# An antibody Fv against an Smr domain-containing protein

## The starting design

The target is an Smr domain-containing protein, possibly a single domain of it, and the binder is an antibody Fv.

Target sequence: MASKPRFIMCTCTGECPGFKNVNFWKLLNFVRNELDVEYAVIHPQLCVDDGERFLEDLLRPEVKLVIGACDPRMQKKMLRDAFEKKGIAFEDAVVALDLRNMTTEEAMAKVKEAMDGTRNE

Starting design: VH: QVQLQQSGPEVVKPGASVKMSCKASGYTDTNYLMHWVRQKPGQGLDWIGYIFPKFGYVDYDEKFKGKATLTSDTSTSTAYMELSSLRSEDTAVYYCARSDDSEDSDFNPDYWGQGTLVTVSS VL: DIVMTQSPDSLAVSLGERVTMNCKSSQSLYDSLEKQNLLAWYQQKPGQSPKLLIYWASHRFSGVPDRFSGSGSGTDFTLTISSVQAEDVAVYYCQQDARLYTFGGGTKLEIK

The predicted pose of the binder on its target:
Amino acid sequence: MASKPRFIMCTCTGECPGFKNVNFWKLLNFVRNELDVEYAVIHPQLCVDDGERFLEDLLRPEVKLVIGACDPRMQKKMLRDAFEKKGIAFEDAVVALDLRNMTTEEAMAKVKEAMDGTRNE
Amino acid sequence: QVQLQQSGPEVVKPGASVKMSCKASGYTDTNYLMHWVRQKPGQGLDWIGYIFPKFGYVDYDEKFKGKATLTSDTSTSTAYMELSSLRSEDTAVYYCARSDDSEDSDFNPDYWGQGTLVTVSS
Amino acid sequence: DIVMTQSPDSLAVSLGERVTMNCKSSQSLYDSLEKQNLLAWYQQKPGQSPKLLIYWASHRFSGVPDRFSGSGSGTDFTLTISSVQAEDVAVYYCQQDARLYTFGGGTKLEIK
């Protein structure tokens, strides 16, 4: 049984210029209220010790995450340790989205597309 | 263009530590990875680790954990590597090299410093 | 860990000859996020720092002459120099970044 996907928005400390046109609160509310997700959360920076511990608490073999952040290759590199510690392949568990240089509406559409895709097994 | 200037050569005794620097210039963005690579005399390239200065993220090859410590100072665009508990087999040239997500290089080290020679002699 | 094995260790050719050298990885380097093989080639001339030649197995880095080409996929990769020139005397390294970074042992090219 595939579980509902979960949404994590990494804000990159809130200082990344690539997110200047994204309203994180509107995005989060859209995902939580309009999409069929287990939860939607914001984390300020997944690639530090606290973000690693946060992921280790959430990762399970059947868990699917949609992560909105920077370049998906960079996400895979910087989050490597958490996924390896749990024995979970990043590609199997994560739909990684680059939401930089988008408007809020574009980001919402991209997340919706990703959520719809995870249900079409 | 991007330039990486490394600190000068070091001669140290076994058991000592050394801290070397790599200063980046010729670009305005801190969105890059700084890699460190060892090359022992007459030998190949041996990846040590990288630091992502913007976020302070560091990762290492397992054999260098506890041996190398990577840090950075974004205000001076300078990356540092400290090597501890040096032994004679640590005699090598140590390169810094940067990478980023540009289509030209795609996270591969594309600009390299001139290297810092570290000689460990008794 | 991903082990990178290069062959041959060294080779000597005449000017203008076609040269191939090989790189094998212990695991597939194909990345489903990038849809590319995460394999790069470097040139290190005597007394110089390494220089990036090829990334994504087959894409030339900016400024690299057309005589350099890369091919392969999965675990088997080849660097080809179509017509070797005197300035191509160097050691050539492959490198993976599918899991951290690893260089191969190198292939030394000489002119006979």
């Amino acid at each position: 049984m595939a579980s509902k996907p979960r949404f994590i928005m990494c804000t990159c400390t809130g200082e990344c210029p690539g997110f200047k046109n994204v309203n994180f609160w509107k995005l989060l509310n859209f995902v939580r209220n309009e999409l069929d997700v287990e939860y939607a959360v914001i984390h300020p920076q997944l690639c530090v010790d606290d973000g690693e511990r946060f992921l280790e608490d959430l990762l399970r073999p059947e868990v699917k995450l949609v992560i909105g952040a920077c370049d998906p290759r960079m996400q895979k590199k910087m989050l490597r340790d958490a996924f390896e510690k749990k024995g979970i392949a990043f590609e199997d568990a994560v739909v990684a989205l680059d939401l930089r240089n988008m408007t809020t509406e574009e980001a919402m559409a991209k997340v919706k597309e990703a959520m719809d895709g995870t249900r079409n097994e | 263009q991007v330039q990486l200037q490394q600190s000068g050569p070091e001669v140290v005794k076994p058991g000592a530590s050394v801290k070397m620097s790599c200063k980046a210039s010729g670009y305005t963005d801190t969105n890059y990875l700084m890699h460190w690579v060892r090359q022992k005399p007459g030998q190949g390239l041996d990846w040590i680790g990288y630091i992502f200065p913007k976020f302070g993220y560091v990762d290492y090859d397992e054999k260098f954990k506890g041996k190398a410590t990577l840090t950075s100072d974004t205000s001076t665009s300078t990356a540092y590597m400290e090597l501890s508990s040096l032994r004679s087999e640590d005699t090598a040239v140590y390169y810094c090299a940067r990478s980023d997500d540009s289509e030209d290089s795609d996270f591969n080290p594309d600009y390299w410093g001139q290297g810092t020679l570290v000689t460990v002699s008794s | 860990d991903i082990v990178m094995t290069q062959s041959p260790d060294s080779l000597a050719v005449s000017l203008g000859e076609r040269v191939t050298m090989n790189c094998k990885s212990s695991q597939s380097l194909y990345d489903s996020l990038e849809k590319q093989n995460l394999l790069a080639w470097y040139q290190q001339k005597p007394g110089q720092s390494p220089k990036l030649l090829i990334y994504w197995a087959s894409h030339r880095f900016s400024g690299v002459p057309d005589r350099f080409s890369g091919s392969g996929s999965g675990t088997d990769f080849t660097l080809t120099i179509s017509s070797v020139q005197a300035e191509d005397v160097a050691v050539y390294y492959c490198q993976q970044d599918a899991r951290l970074y690893t260089f191969g042992g190198g292939t030394k090219l000489e002119i006979k």

Residues are numbered sequentially along each chain rather than by an antibody scheme. Binder residues carry the prefix VH or VL, and unprefixed residues belong to the target. All structures and binding effects here are computed, and none is measured.

The Fv sits on a largely helical surface. VH L33, VH F52, VH F55, VH Y57 and VH F107 gather around M74 and M78, with VH F55 reaching the loop residues C12, Q45 and C47. Acidic side chains meet the surrounding positive charges: VH D106 and VL E34 pair with R73, VL D97 with R73 and K77, VL D31 with K76, VH D59 with R80, and VH D101 with R100. The polarity is reversed where VL R99 pairs with E84.

Each mutant is made from, and compared with, the best design so far, called the template.

## VH F55S, VH D101Y and VL L38D

With VH F55S, VH D101Y and VL L38D, the modelled complex seems much more loosely bound. In CDR-H2, VH F55 lies against C12, Q45, C47 and M78, whereas serine only grazes the loop. In CDR-H3, tyrosine trades the R100 salt bridge for contact with M74. In CDR-L1, aspartate loses the leucine's hold on R73. The bridge from VH D59 to R80 also disappears. Lost nonpolar packing is a plausible cause, but no single replacement can be blamed.

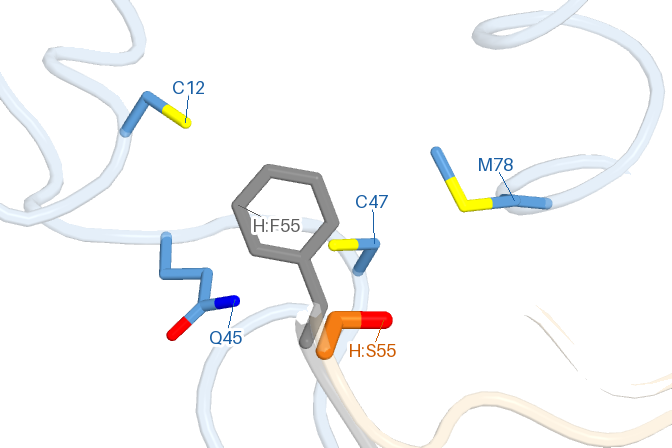
VH F55S is shown with target C12, Q45, C47 and M78, with the old side chain gray, the new one orange and the target's residues blue. The close-ups each come from a single predicted structure, whose polar contacts are dashed; the text counts only contacts that most of the models share.

## VH D59L

Applied to this binder, VH D59L is predicted to be highly detrimental to binding. The CDR-H2 aspartate forms a salt bridge with R80, which leucine, similar in size but uncharged, cannot make. The mutant has no reliable modelled placement, so its contacts cannot be read.

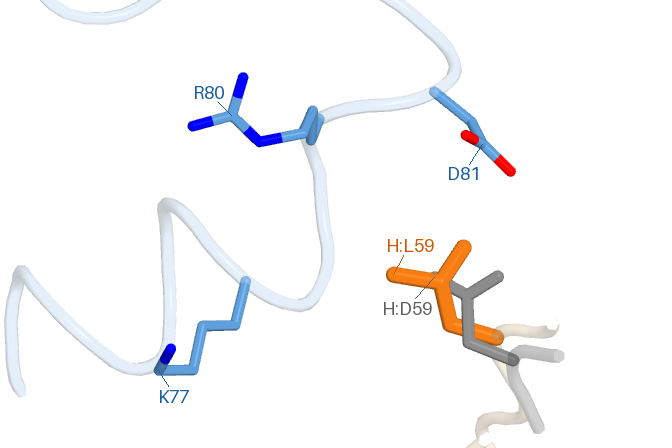
VH D59L is shown with target K77, R80 and D81.

## VH D59W

The computed effect of VH D59W is a probable severe impairment. Tryptophan can stack against arginine in principle, but here too the position of the Fv becomes uncertain. That two very different hydrophobic side chains fare alike suggests that the negative charge facing R80 matters.

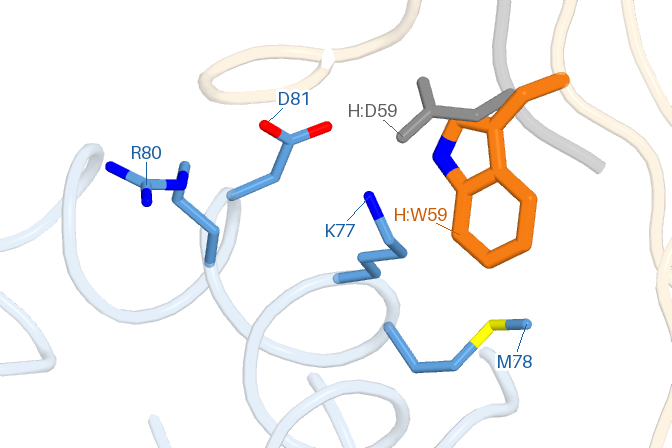
VH D59W is shown with target K77, M78, R80 and D81.

## VH L33F

Consider VH L33F, which tends to improve predicted binding. The CDR-H1 leucine touches M74, while phenylalanine rests on M78. Aromatic rings pack well against methionine's flexible, sulfur-containing side chain, and the larger residue may fill this space better. The gain comes despite VH Y57 losing its hydrogen bond to the M78 backbone. This mutant becomes the template.

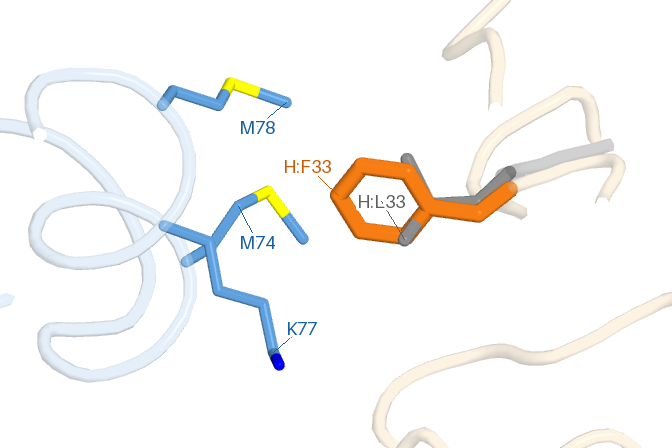
VH L33F is shown with target M74, K77 and M78.

## VH F33L, VH D106E and VL S32D

The binder bearing VH F33L, VH D106E and VL S32D is expected to engage the target far less tightly than the template does. The first replacement removes the ring from M78, the second lengthens the CDR-H3 acid that pairs with R73, and the third puts a negative charge where serine skims E91. No dependable arrangement emerges. Since the starting design binds in the model with VH L33, the reversion alone seems an incomplete explanation. A displaced salt bridge or repulsion from E91 may contribute.

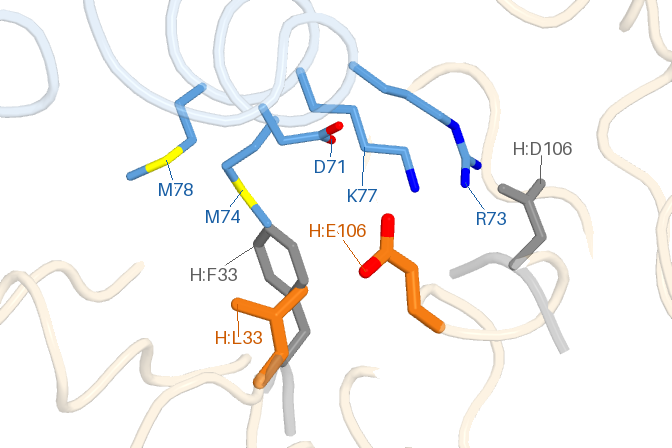
VH F33L and VH D106E are shown with target D71, R73, M74, K77 and M78.

## VL L38S

With VL L38S, the predicted complex seems more loosely bound. Leucine lies against R73, whose long side chain offers nonpolar surface as well as charge, while serine makes no lasting contact. Elsewhere, the VH F55 backbone loses a hydrogen bond to Q45, and VH D59 approaches the like-charged D81. Aspartate at VL position 38 also fails to hold R73, suggesting a need for nonpolar bulk.

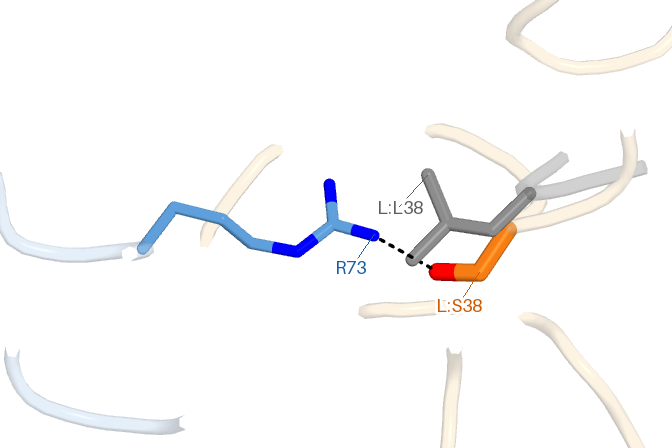
VL L38S is shown with target R73.

## VH Y57I

VH Y57I is predicted to be detrimental to binding. Isoleucine keeps the tyrosine's contacts with C47 and M78 but cannot hydrogen-bond to the K77 backbone. VH F33 also loses M78, and the backbones of VH F55 and VL D97 lose their bonds to Q45 and K77, respectively. A branched side chain may support the neighbouring residues less well than a flat ring.

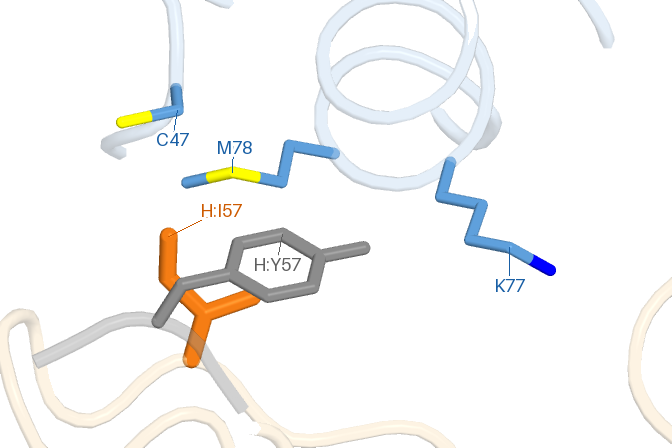
VH Y57I is shown with target C47, K77 and M78.

## VL D97Q

For VL D97Q, the prediction is a probable large impairment. This CDR-L3 aspartate bridges both R73 and K77, and its backbone also hydrogen-bonds to K77. Glutamine is polar but longer and neutral, and the mutant finds no trustworthy placement. A compact negative charge between these basic residues appears to anchor the interface.

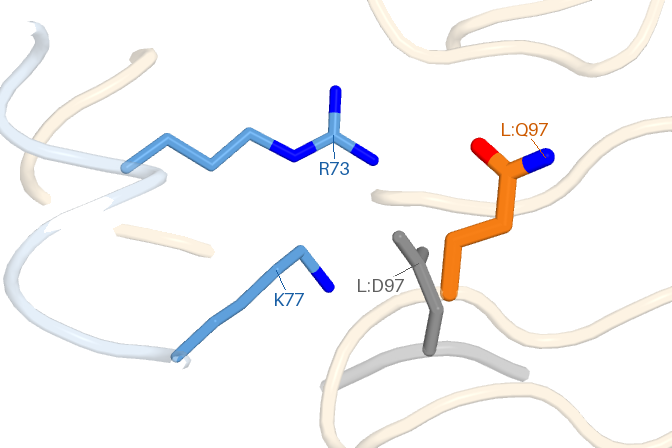
VL D97Q is shown with target R73 and K77.

## VL R99G

Consider VL R99G, which tends to worsen computed binding. The CDR-L3 arginine pairs with E84 while lying near the like-charged R80, and glycine does neither. The backbone bonds from VL D97 to K77 and from VH F55 to Q45 also go. The salt bridge seems to outweigh the repulsion, although glycine may additionally loosen the loop.

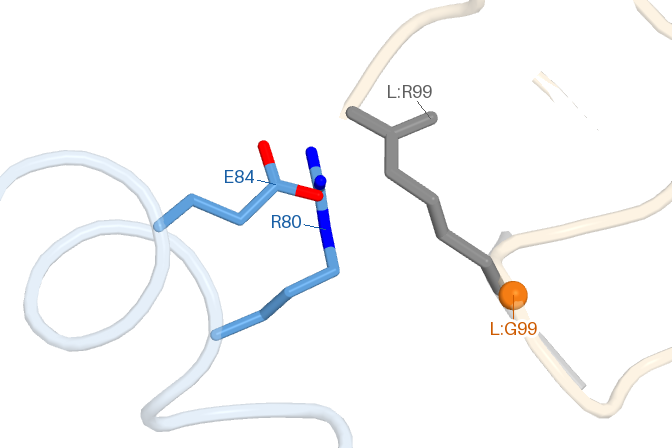
VL R99G is shown with target R80 and E84.

## VH G56N, VH Y57F and VL L33I

The binder bearing VH G56N, VH Y57F and VL L33I is predicted to engage the target more tightly than the template does. Neither glycine nor asparagine at VH position 56 makes a stable target contact. VH F57 stays on M78 but gives up C47 and the hydrogen bond to K77. In CDR-L1, VL I33 keeps the leucine's contacts with K76 and F90 and touches P72 in place of R73.

These contacts do not clearly explain the gain, and no replacement is tested alone. The tyrosine hydroxyl is dispensable in this combination, which hints that the trouble with VH Y57I is the missing ring. All three replacements pass into the new template.

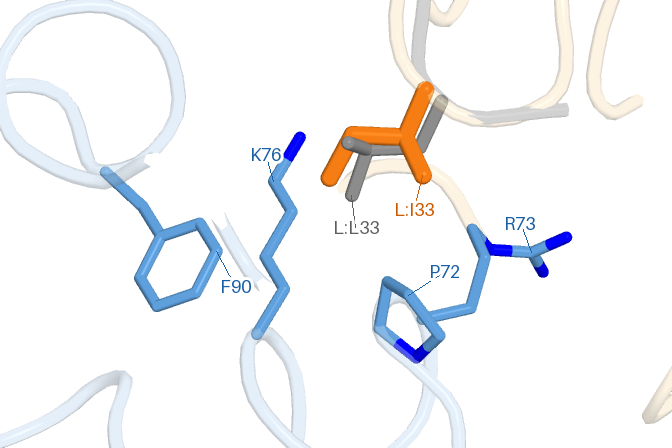
VL L33I is shown with target P72, R73, K76 and F90.

## VL L100E

With VL L100E, the modelled complex seems less tightly bound. The CDR-L3 leucine rests against R80. Glutamate might have paired with that arginine, but instead sits near D81. VH D59 also loses its R80 bridge and nears D81, while VL I33 leaves F90. The replacement probably crowds negative charges together while removing useful packing.

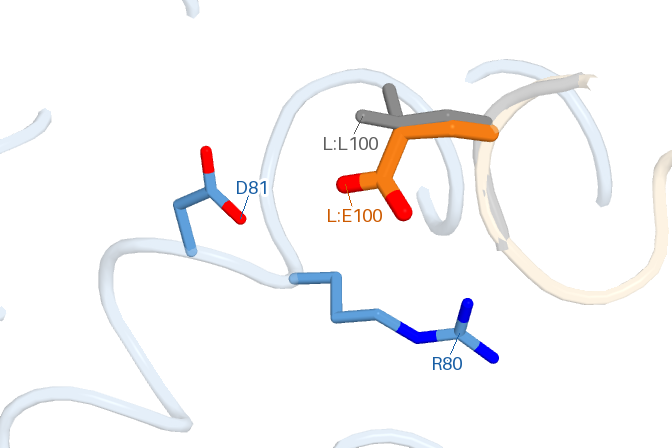
VL L100E is shown with target R80 and D81.

## VH T30D

Applied to this binder, VH T30D is predicted to be neutral for binding. Neither side chain at this CDR-H1 position keeps contact with the target, so the added charge presumably has nothing to act on. The template is unchanged.

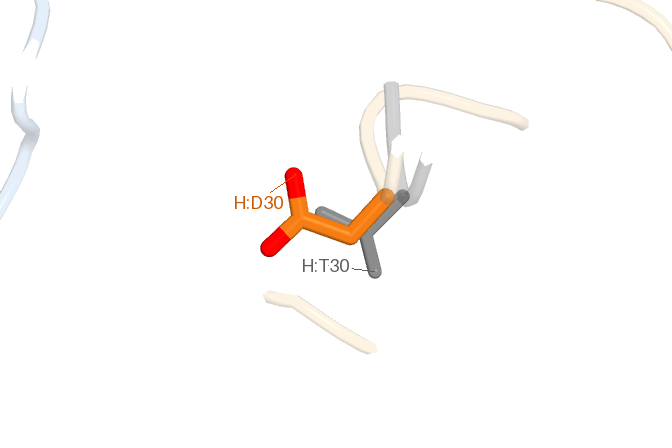
VH T30D is shown, with no target residue close enough to be drawn.

## VH F55Y

The computed effect of VH F55Y is a probable wash. Tyrosine preserves the ring's packing on C12, C47 and M78, and its backbone hydrogen-bonds to Q45, without evident benefit. Either aromatic residue seems to serve, and the template keeps phenylalanine.

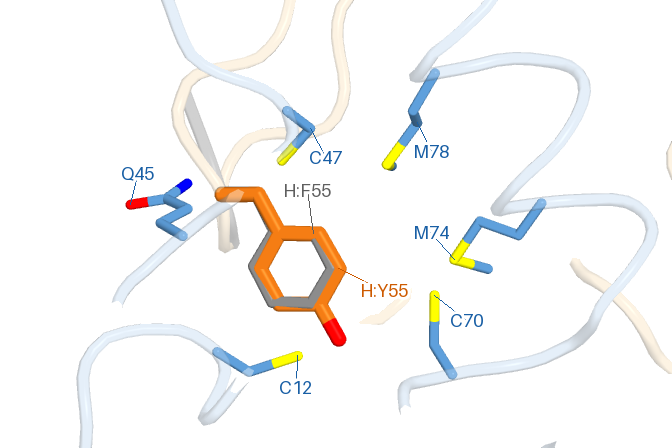
VH F55Y is shown with target C12, Q45, C47, C70, M74 and M78.

## VH D101S

Consider VH D101S, which tends to leave predicted binding alone. Aspartate bridges R100 but lies near the like-charged D71, and serine merely brushes D71. VH F33 loses contact with K77, and VH F107 with D71. The lost attraction and relieved repulsion may roughly cancel. The template keeps aspartate.

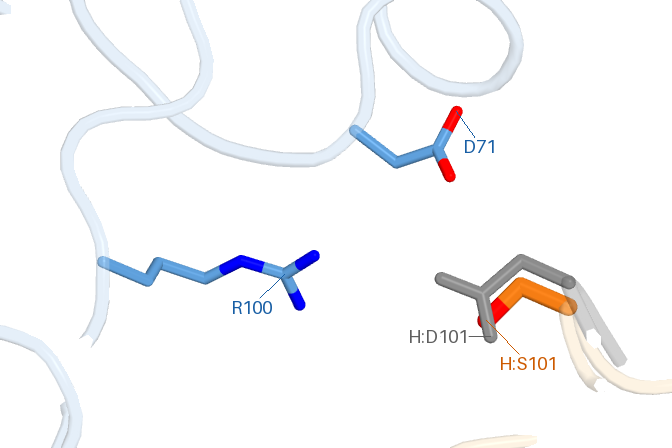
VH D101S is shown with target D71 and R100.

## VH F33D

The binder bearing VH F33D is expected to engage the target less tightly than the template does. Here phenylalanine spans M74, K77 and M78, whereas aspartate holds none of them, even the lysine. VH D101 loses its R100 bridge, and VH D106 comes near D71. Together with the leucine comparison, this suggests that the position needs a broad nonpolar surface.

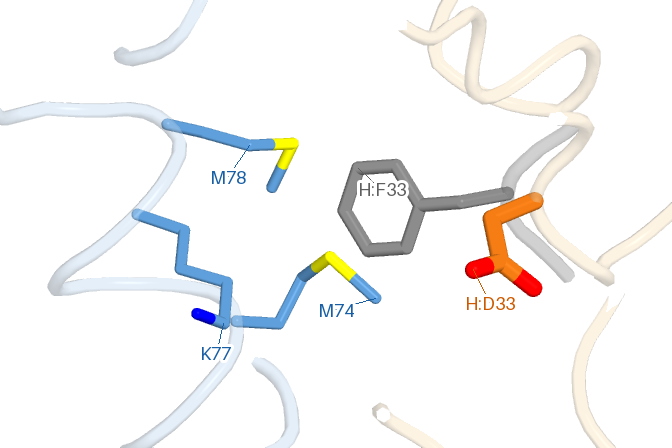
VH F33D is shown with target M74, K77 and M78.

## The final design

The best design overall carries VH L33F, VH G56N, VH Y57F and VL L33I. It is predicted to bind far better than the starting design, and its interface is modelled with confidence.

Final design: VH: QVQLQQSGPEVVKPGASVKMSCKASGYTDTNYFMHWVRQKPGQGLDWIGYIFPKFNFVDYDEKFKGKATLTSDTSTSTAYMELSSLRSEDTAVYYCARSDDSEDSDFNPDYWGQGTLVTVSS VL: DIVMTQSPDSLAVSLGERVTMNCKSSQSLYDSIEKQNLLAWYQQKPGQSPKLLIYWASHRFSGVPDRFSGSGSGTDFTLTISSVQAEDVAVYYCQQDARLYTFGGGTKLEIK

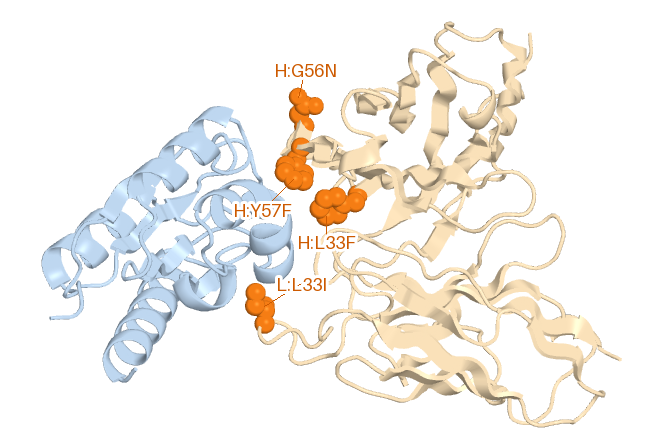
The whole final complex is shown with the target pale blue, the binder pale orange and the side chains that differ from the start as orange spheres.

## What the target wants from a binder

The predictions favor an aromatic cluster over M74 and M78. Phenylalanine is preferred to leucine or aspartate at VH position 33, either phenylalanine or tyrosine suits VH position 55, and a ring appears useful at VH position 57. VH F52 and VH F107 complete the cluster, though neither is varied.

Around it, the predictions favor matched charges, above all VH D59 facing R80 and VL D97 between R73 and K77, with VL R99 facing E84. VH D106, VL E34 and VL D31 add salt bridges whose individual worth is untested. Nonpolar side chains support this arrangement: VL L38 on R73, VL L100 on R80, and VL I33 against P72, K76 and F90. VH positions 30 and 101 tolerate aspartate and serine, respectively, without predicted gain.

The changes to avoid are those that neutralize the anchoring aspartates, put small polar residues in place of packing side chains, or add negative charge near D81. Although the site is rich in arginine and lysine, the models favor acids only where they can reach a partner without displacing nonpolar contact.